# Side-chain preferences of a minibinder against a hemerythrin-like protein

The target was a hemerythrin-like domain-containing protein from Alphaproteobacteria, possibly represented here by a single domain. The binding site was largely helical, a surface of nonpolar side chains and glycines interspersed with polar and charged residues.

Target sequence: MNHLSLHILQTLHQEHLAIMSLLERLEDLLGQNGPDRAPASDSGQIKGILEELVNVMENEISNHYAFEEGHLFPRFSQLADAGIPMMLKGEHDAIRPLAKRITELARAALAGGFTAETWREFHSFGMELVEREVFHVQKEEMGFLPGLQHMLDPAEDPALVAAYAAIKNGG

Starting minibinder, 83 residues: MEEIVEELFEELEELLKGYSPELAKEVRPAIRRARKNGSKEDLIFLLRMLIFALKNGDEEMVENIIKMWSKEIEIEEEEEEED

Computed backbone of the complex, before any changes:
Amino acid sequence: MNHLSLHILQTLHQEHLAIMSLLERLEDLLGQNGPDRAPASDSGQIKGILEELVNVMENEISNHYAFEEGHLFPRFSQLADAGIPMMLKGEHDAIRPLAKRITELARAALAGGFTAETWREFHSFGMELVEREVFHVQKEEMGFLPGLQHMLDPAEDPALVAAYAAIKNGG
Amino acid sequence: MEEIVEELFEELEELLKGYSPELAKEVRPAIRRARKNGSKEDLIFLLRMLIFALKNGDEEMVENIIKMWSKEIEIEEEEEEED
């Protein structure tokens, strides 16, 4: 990975690491339990994965995408290339409904366990979410964040940090 | 879509003239594999990121992009393994 010196980029990078860790555990769960073999949602491990999934999808990913779209994509478009932000935005738009649906299924499972039907749907949406979000994060880690490191004026870093904090508090 | 790919490829080749032949020998095979095995959207993203990296003179970024993309493309292949 390229070195990221700006605090706002380090923050996004840390969020990517956390998201990747969650997606690895979700992928393991989906691999250990095929679409026809619902696991017991009251196990401590599975409950922990579901709780973290709800929190990350509703709070961290939503705020993360909004910040990139509102503050980083416009800067990248103006200073370098509009094509890259356009493609990343398209990926956000594809991922958002997956995140919403998997969150609904996870909450239902936390409340009353999986049925055969809800597990099959969770498994299907979960596999798609893992595939799309992993590749999306990789594109940002290997290209977009190092690109921003080249482009952003270090003097903007405190303002960008404050803008992201505002999204998290009111957004 | 094919027209934008050719435009990006031409721009990439022009930028590579400013770099060592060794770098070009790494970049071109990665693009060929992505063109053969990846979606057109993924190929366009790869080309745009490589062009950006070359415009900024960041060869480490180029290497990292190639390594990541080559790994993802190899996973999607169904043909014989590379030696």

Helices 3 and 4 of the binder faced the target, mainly along the target stretches F76 to E91 and F135 to M151. All structures and outcomes described here came from computation, and no affinity was measured. Each variant was made from the working design, the best found up to that point, and compared with it.

## The rim of helix 4

The first variant combined E60D and I65V, at binder positions that only grazed target N2 and M142, respectively. It ranked worse than the starting design and was set aside. D60 had no persistent partner, V65 remained at the fringe of target M142, and binder F52 lost its contact with target H150. Such marginal changes at the substituted positions offered no clear explanation.

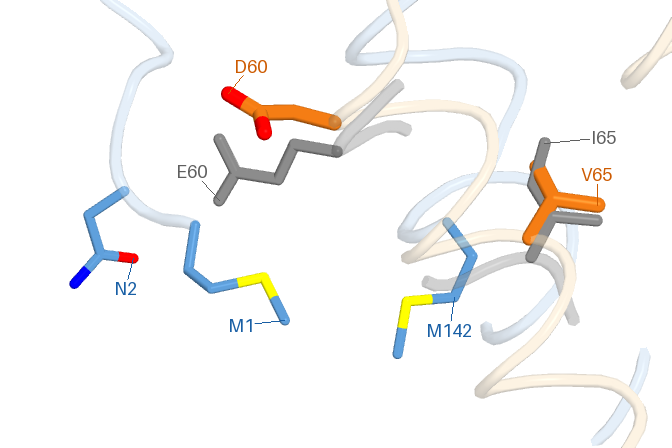
Binder substitutions I65V and E60D near target M1, N2 and M142, with old side chains in gray, new ones in orange and target residues in blue. Each close-up shows one of several predicted models, with close polar atoms joined by dashes; only those that persist from model to model count as bonds in the text.

## The contact face of helix 3

D42M was paired with F52R. Binder D42 had lain against target F135 and formed a salt bridge with K139, while binder F52 had covered target F76, A80, G147 and H150. The variant ranked far worse, and the binder could not be placed reliably on the target. Losing the salt bridge or bringing a charge into a mostly nonpolar patch could each have been responsible.

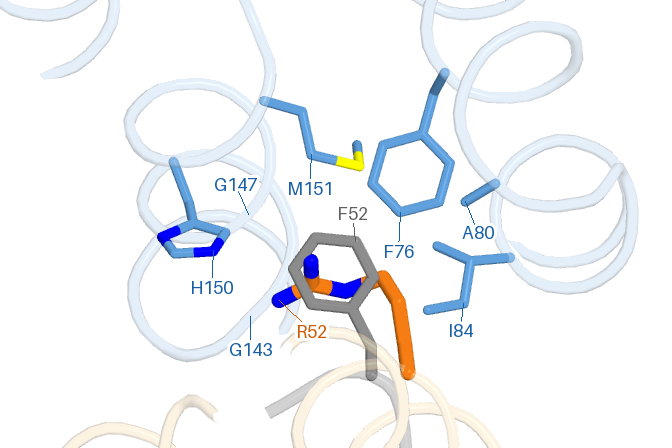
Binder F52R among target residues including F76, A80, G147 and H150.

F45I and N64Q altered a binder ring seated among target I84, M87, L88 and K139, and an asparagine that only brushed target M1, N2 and M142. The result was a far poorer predicted binder with no dependable binding geometry. Loss of the well-embedded ring seemed the likelier cause, although the two substitutions were not separated.

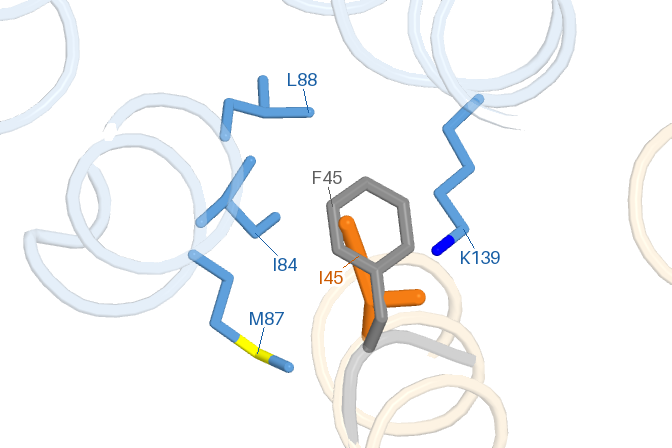
Binder F45I beside target I84, M87, L88 and K139.

F45V with F52T replaced both the binder ring next to target M87 and L88 and the one next to target F76 and A80. This pair was predicted to weaken binding greatly, and the modelled arrangement of the complex was uncertain. Short, β-branched side chains reach less far than phenylalanine and are less suited to helices, so both packing and helix stability may have suffered.

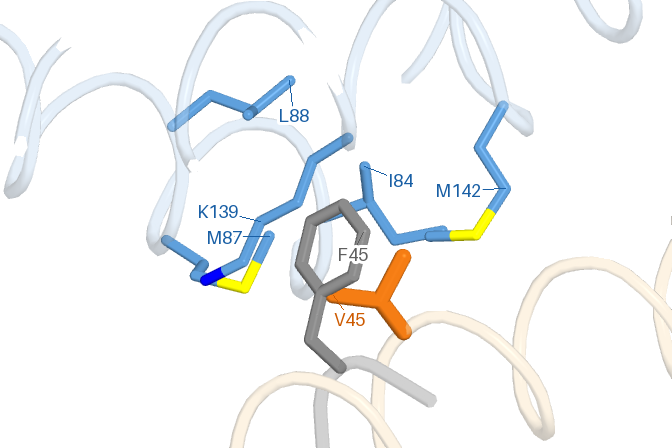
Binder F45V with target I84, M87, L88, K139 and M142.

F52L, made alone, exchanged the ring spanning target F76, A80, G147 and H150 for a smaller aliphatic group. It ranked better and became the working design. Of those partners, L52 retained only F76, so broader contact did not explain the gain. Leucine may have fitted the patch more comfortably while remaining nonpolar, unlike the arginine and threonine tried earlier.

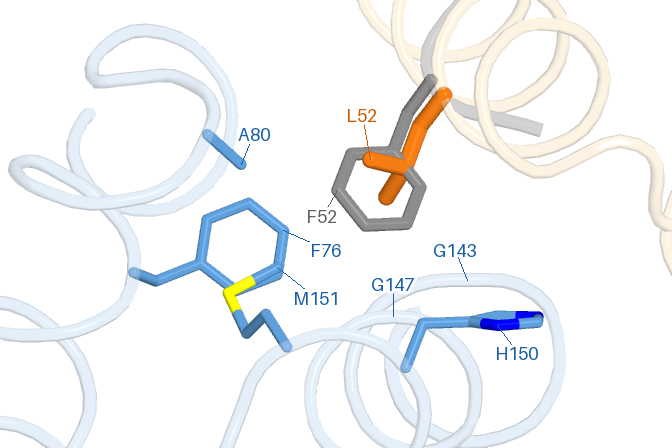
Binder F52L facing target residues including F76, A80, H150 and M151.

D42N removed the charge from the binder aspartate that touched target F135 and paired with target K139. The variant was a poorer predicted binder, and D42 stayed. N42 still met F135, but a hydrogen bond to K139 replaced the salt bridge, and binder W69 lost contact with target M142. In this background, the lysine appeared to favor a charged partner over a neutral amide of similar shape.

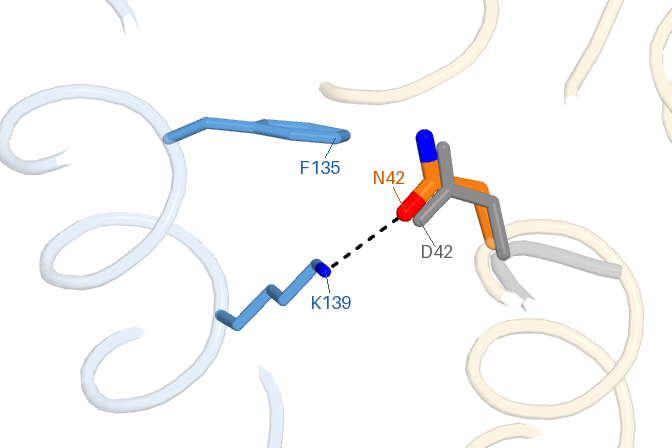
Binder D42N next to target F135 and K139.

M49F and N56K changed a binder methionine then lying against target M142 and G143, and an asparagine resting on target H150. The variant ranked far worse and yielded no trustworthy model of the complex. A rigid ring may have fitted poorly where methionine could bend, or lysine may have been unsuitable beside the histidine, but there were no reliable contacts to decide between these readings.

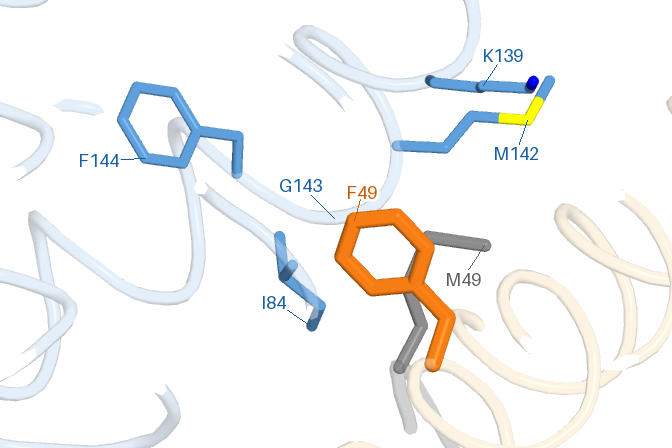
Binder M49F near target I84, K139, M142, G143 and F144.

## The central surface around target F135, K139 and M87

On helix 4, M68L was combined with E72H. Binder M68 had contacted target Q138 and M142, and binder E72 had touched target F135 while hydrogen bonding to Q138. The pair was predicted to strengthen binding, and both substitutions joined F52L in the working design.

L68 kept the methionine's partners and also reached target F135 and K139, while H72 stayed against F135 without the hydrogen bond. Elsewhere, binder N64 gained contact with target M142, binder M49 left target G143, and binder D42 lost both its F135 contact and its salt bridge. Wider nonpolar packing by leucine may have outweighed these losses, though the credit could not be divided between the substitutions.

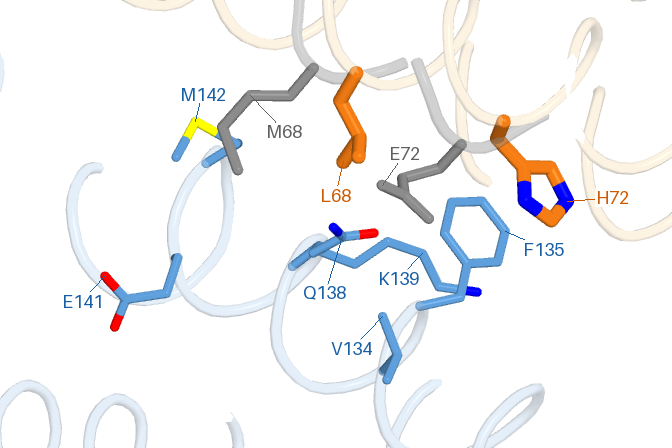
Binder M68L and E72H along target residues including F135, Q138, K139 and M142.

F45Y and M49Y placed tyrosines on helix 3, where F45 sat among target I84, M87, L88 and K139, and M49 now only skimmed target I84, K139 and G143. This variant ranked worse. Y45 hydrogen bonded to the backbone of target M87 and reached E91, but gave up I84 and L88. Y49 lay against target I84, K139 and G143 and hydrogen bonded to the K139 backbone. Binder I65 and W69 lost target M142 and F135, respectively. The added hydrogen bonds apparently did not repay the disturbed nonpolar packing.

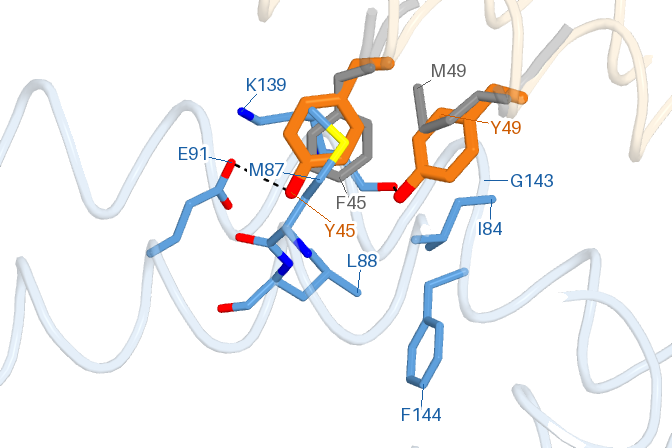
Binder F45Y and M49Y with target residues including I84, M87, L88, E91 and K139.

I44L and H72F altered the binder residues resting on target M87 and F135, respectively. Together they made a far poorer predicted binder. F72 still met F135, but L44 had no lasting contact with the target. Binder E60 and I65 also parted from target M1 and M142, although binder M49 gained target I84 and G143. Isoleucine's branching may have suited M87 better than leucine's, but a cost from F72 could not be excluded.

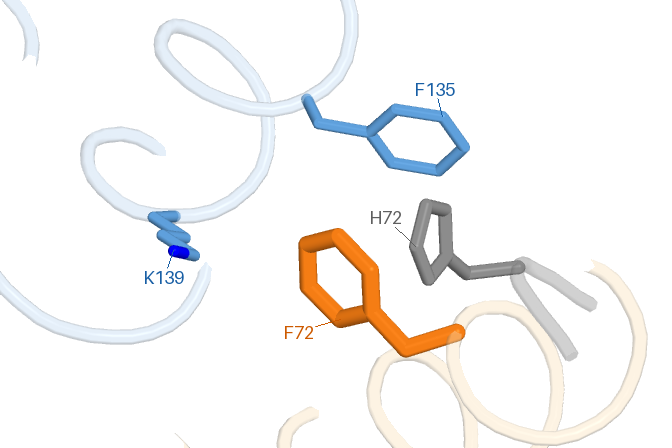
Binder H72F beside target F135 and K139.

## Helix 4 along target M142 to P146

M61I replaced the binder methionine that stretched across target G143 and P146. It ranked far worse than the working design. I61 held P146 but not G143, and contacts from binder E60, I65 and L68 to target M1, M142 and K139, respectively, disappeared. Glycine leaves a shallow hollow that a long, flexible side chain can reach, but the size of the penalty may also have reflected how helix 4 sat in this particular design.

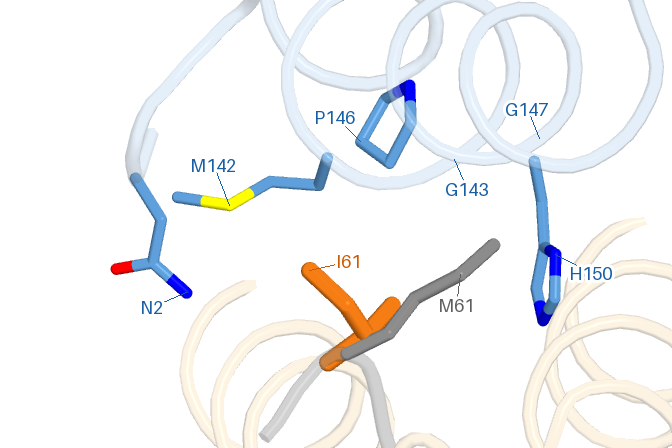
Binder M61I near target residues including M142, G143 and P146.

E60I and M61E reversed the order of charged and nonpolar residues at adjacent positions. Binder E60 had touched target M1 and hydrogen bonded to its backbone, while binder M61 covered target G143 and P146. Binding was predicted to weaken greatly. I60 only brushed target N2, whereas E61 contacted target M142 and P146 and hydrogen bonded to N2 and the G143 backbone. Binder L68 lost target K139. Partly burying a carboxylate may have cost more than its hydrogen bonds returned, possibly compounded by the loss of E60.

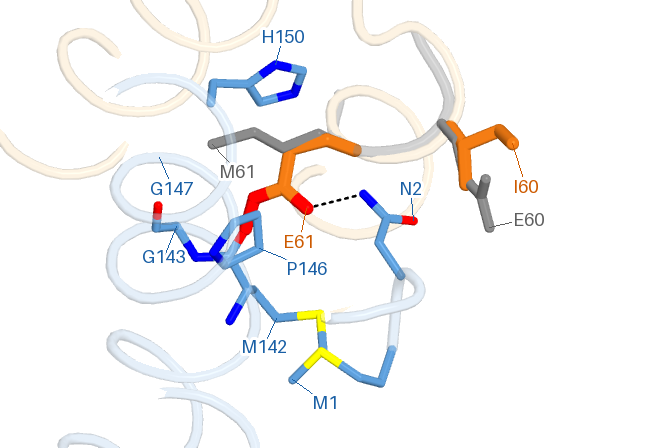
Binder M61E and E60I with target residues including M1, N2, M142, G143 and P146.

I44V and I65K changed the binder isoleucines in contact with target M87 and M142, respectively. The variant ranked far worse, with no well-defined placement on the target. Plausible causes were the shorter reach of valine and the introduction of a charge against nonpolar M142, alone or in combination.

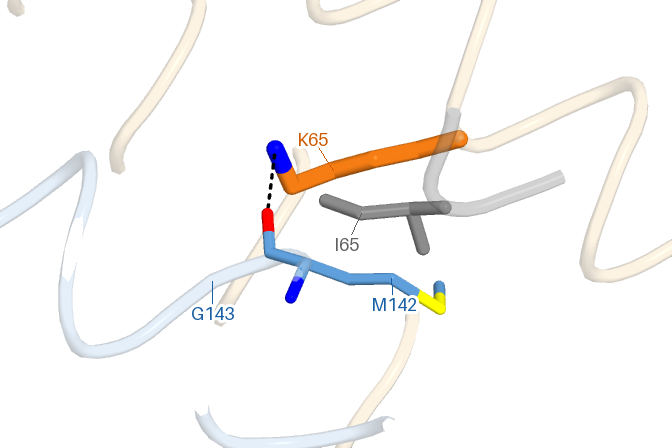
Binder I65K next to target M142 and G143.

L68V shortened the binder leucine lying among target F135, Q138, K139 and M142. The ranking was essentially unchanged, and L68 was retained. V68 kept only Q138 and M142, and binder E60 and N64 lost their target contacts. However, binder D42 regained its salt bridge with target K139, and binder M49 settled against target M142 and G143. These gains may have offset the losses.

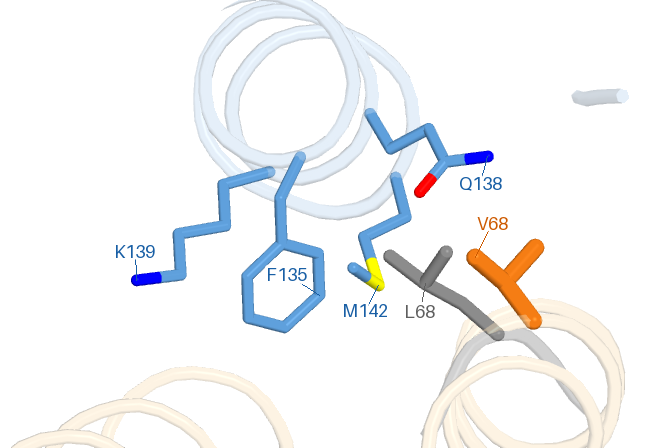
Binder L68V among target F135, Q138, K139 and M142.

## The ends of the site at target H150 and F135

N56L was introduced together with W69F. Binder N56 had rested on target H150, and binder W69 on target F135 and K139. The variant was a better predicted binder, and both substitutions were carried into the working design. L56 reached target M151 as well as H150, while F69 kept the tryptophan's partners with a smaller ring. Binder R48 lost its salt bridge with target D81, and binder I65 drew back from target M142. Extra nonpolar contact at position 56 or an easier fit at 69 could have accounted for the gain.

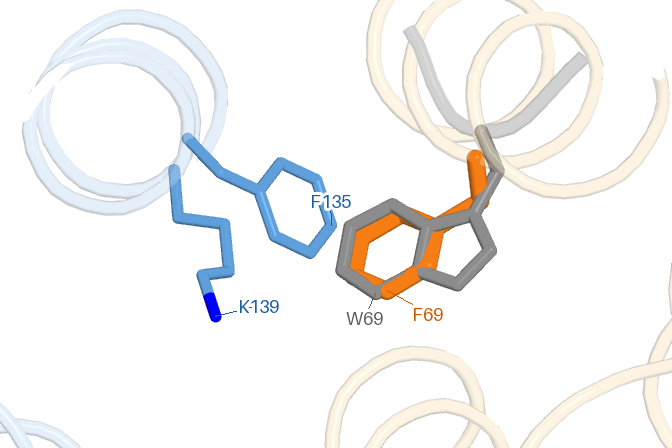
Binder W69F against target F135 and K139.

## The supporting scaffold and the face of helix 4

I4L altered a residue on binder helix 1 that had no sustained contact with the target. Predicted binding stayed about the same, and the substitution was not kept. L4 likewise stood clear of the target. Binder D58 and N64 gained hydrogen bonds to target N2, while binder E41 approached the like-charged target E91. These distant shifts had no evident link to the substitution.

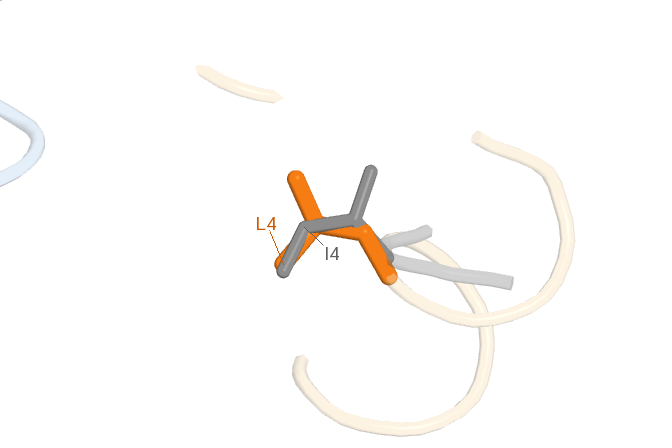
Binder I4L, with no target residue near enough to be drawn.

I65V was next paired with S70G. Binder I65 now only grazed target M142, and S70 had no regular partner on the target. The variant ranked about level with the working design, which was left as it was. The new residues were similarly peripheral, although binder M61 lost target P146. Valine thus seemed tolerable at position 65, suggesting that the earlier penalty for E60D with I65V came from the aspartate or from the different background.

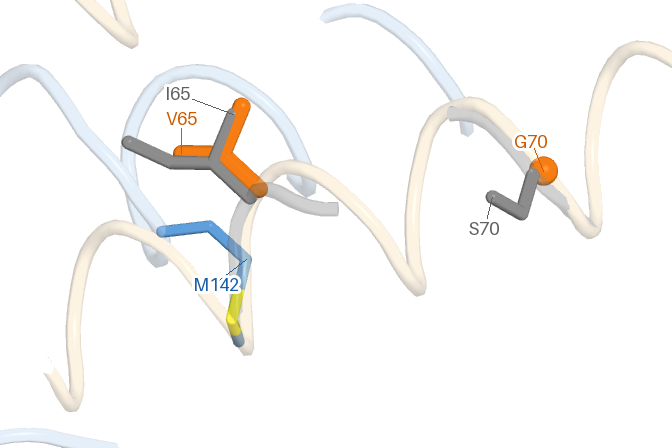
Binder I65V and S70G with target M142.

M61I was tested again, now alongside L56 and F69, with the methionine still spanning target G143 and P146. It made no appreciable difference to the ranking, and M61 remained. As before, I61 kept only P146. Binder R48 recovered its salt bridge with target D81, binder M49 exchanged target K139 for I84 and G143, and binder L52 lost target I84 and M151. The same local change had earlier carried a large penalty, so its cost probably depended on how the rest of the interface adjusted.

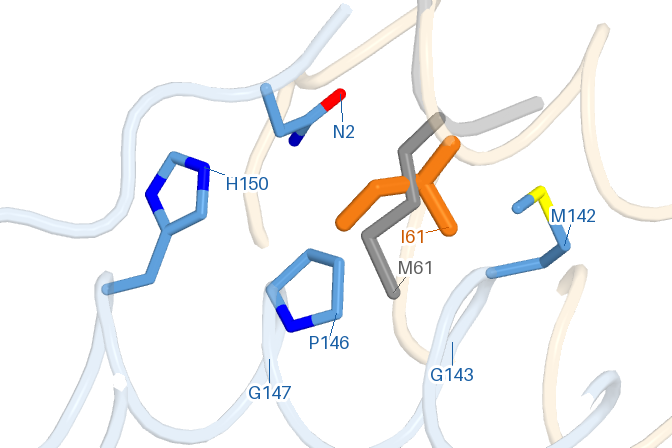
Binder M61I beside target residues including G143, P146, G147 and H150.

## The interface as a whole

The best design carried F52L, N56L, M68L, W69F and E72H. It ranked far better than the starting design, and its interface was predicted with confidence.

Final sequence: MEEIVEELFEELEELLKGYSPELAKEVRPAIRRARKNGSKEDLIFLLRMLILALKLGDEEMVENIIKLFSKHIEIEEEEEEED

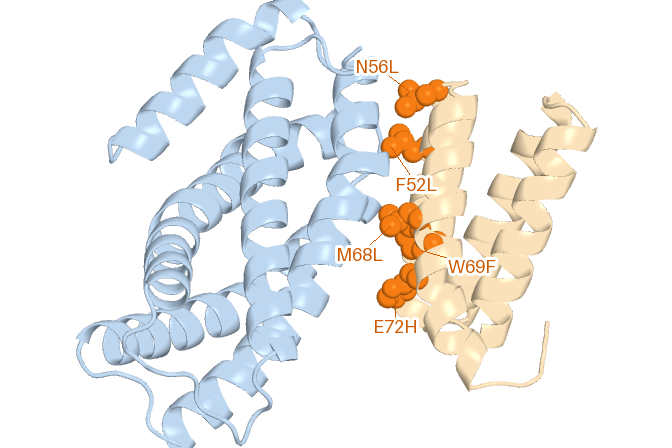
The whole final complex, with the target in pale blue, the binder in pale orange and the side chains that differ from the start as orange spheres.

The predictions favored a largely nonpolar face across helices 3 and 4. On helix 3, they favored phenylalanine at 45 against target I84, M87, L88 and K139, with isoleucine at 44 beside M87 and a flexible methionine at 49. Every variant that altered these positions ranked lower, though each carried a second substitution. Leucine was preferred at 52, against target F76, I84 and M151, and was the only improvement traced to a single substitution. Leucine at 56, against target H150 and M151, was favored jointly with F69. Binder R48 lay against target G83 and I84, and binder D58 and E60 supplied hydrogen bonds at the rim to target H150 and H3.

On helix 4, the predictions favored L68, F69 and H72 gathered around target F135, with valine tolerated at 68. Methionine was the safer choice at 61, over target G143 and P146, because isoleucine was tolerated in only one background. The salt bridges from binder D42 and R48 were each lost in a variant that improved, although neutralizing D42 while it was paired was unfavorable. Judging from paired substitutions, the predictions argued against charged side chains at 52, 56, 61 and 65, aromatic rings at 49, smaller residues at 45, and hydrogen bonds gained at the expense of nonpolar packing.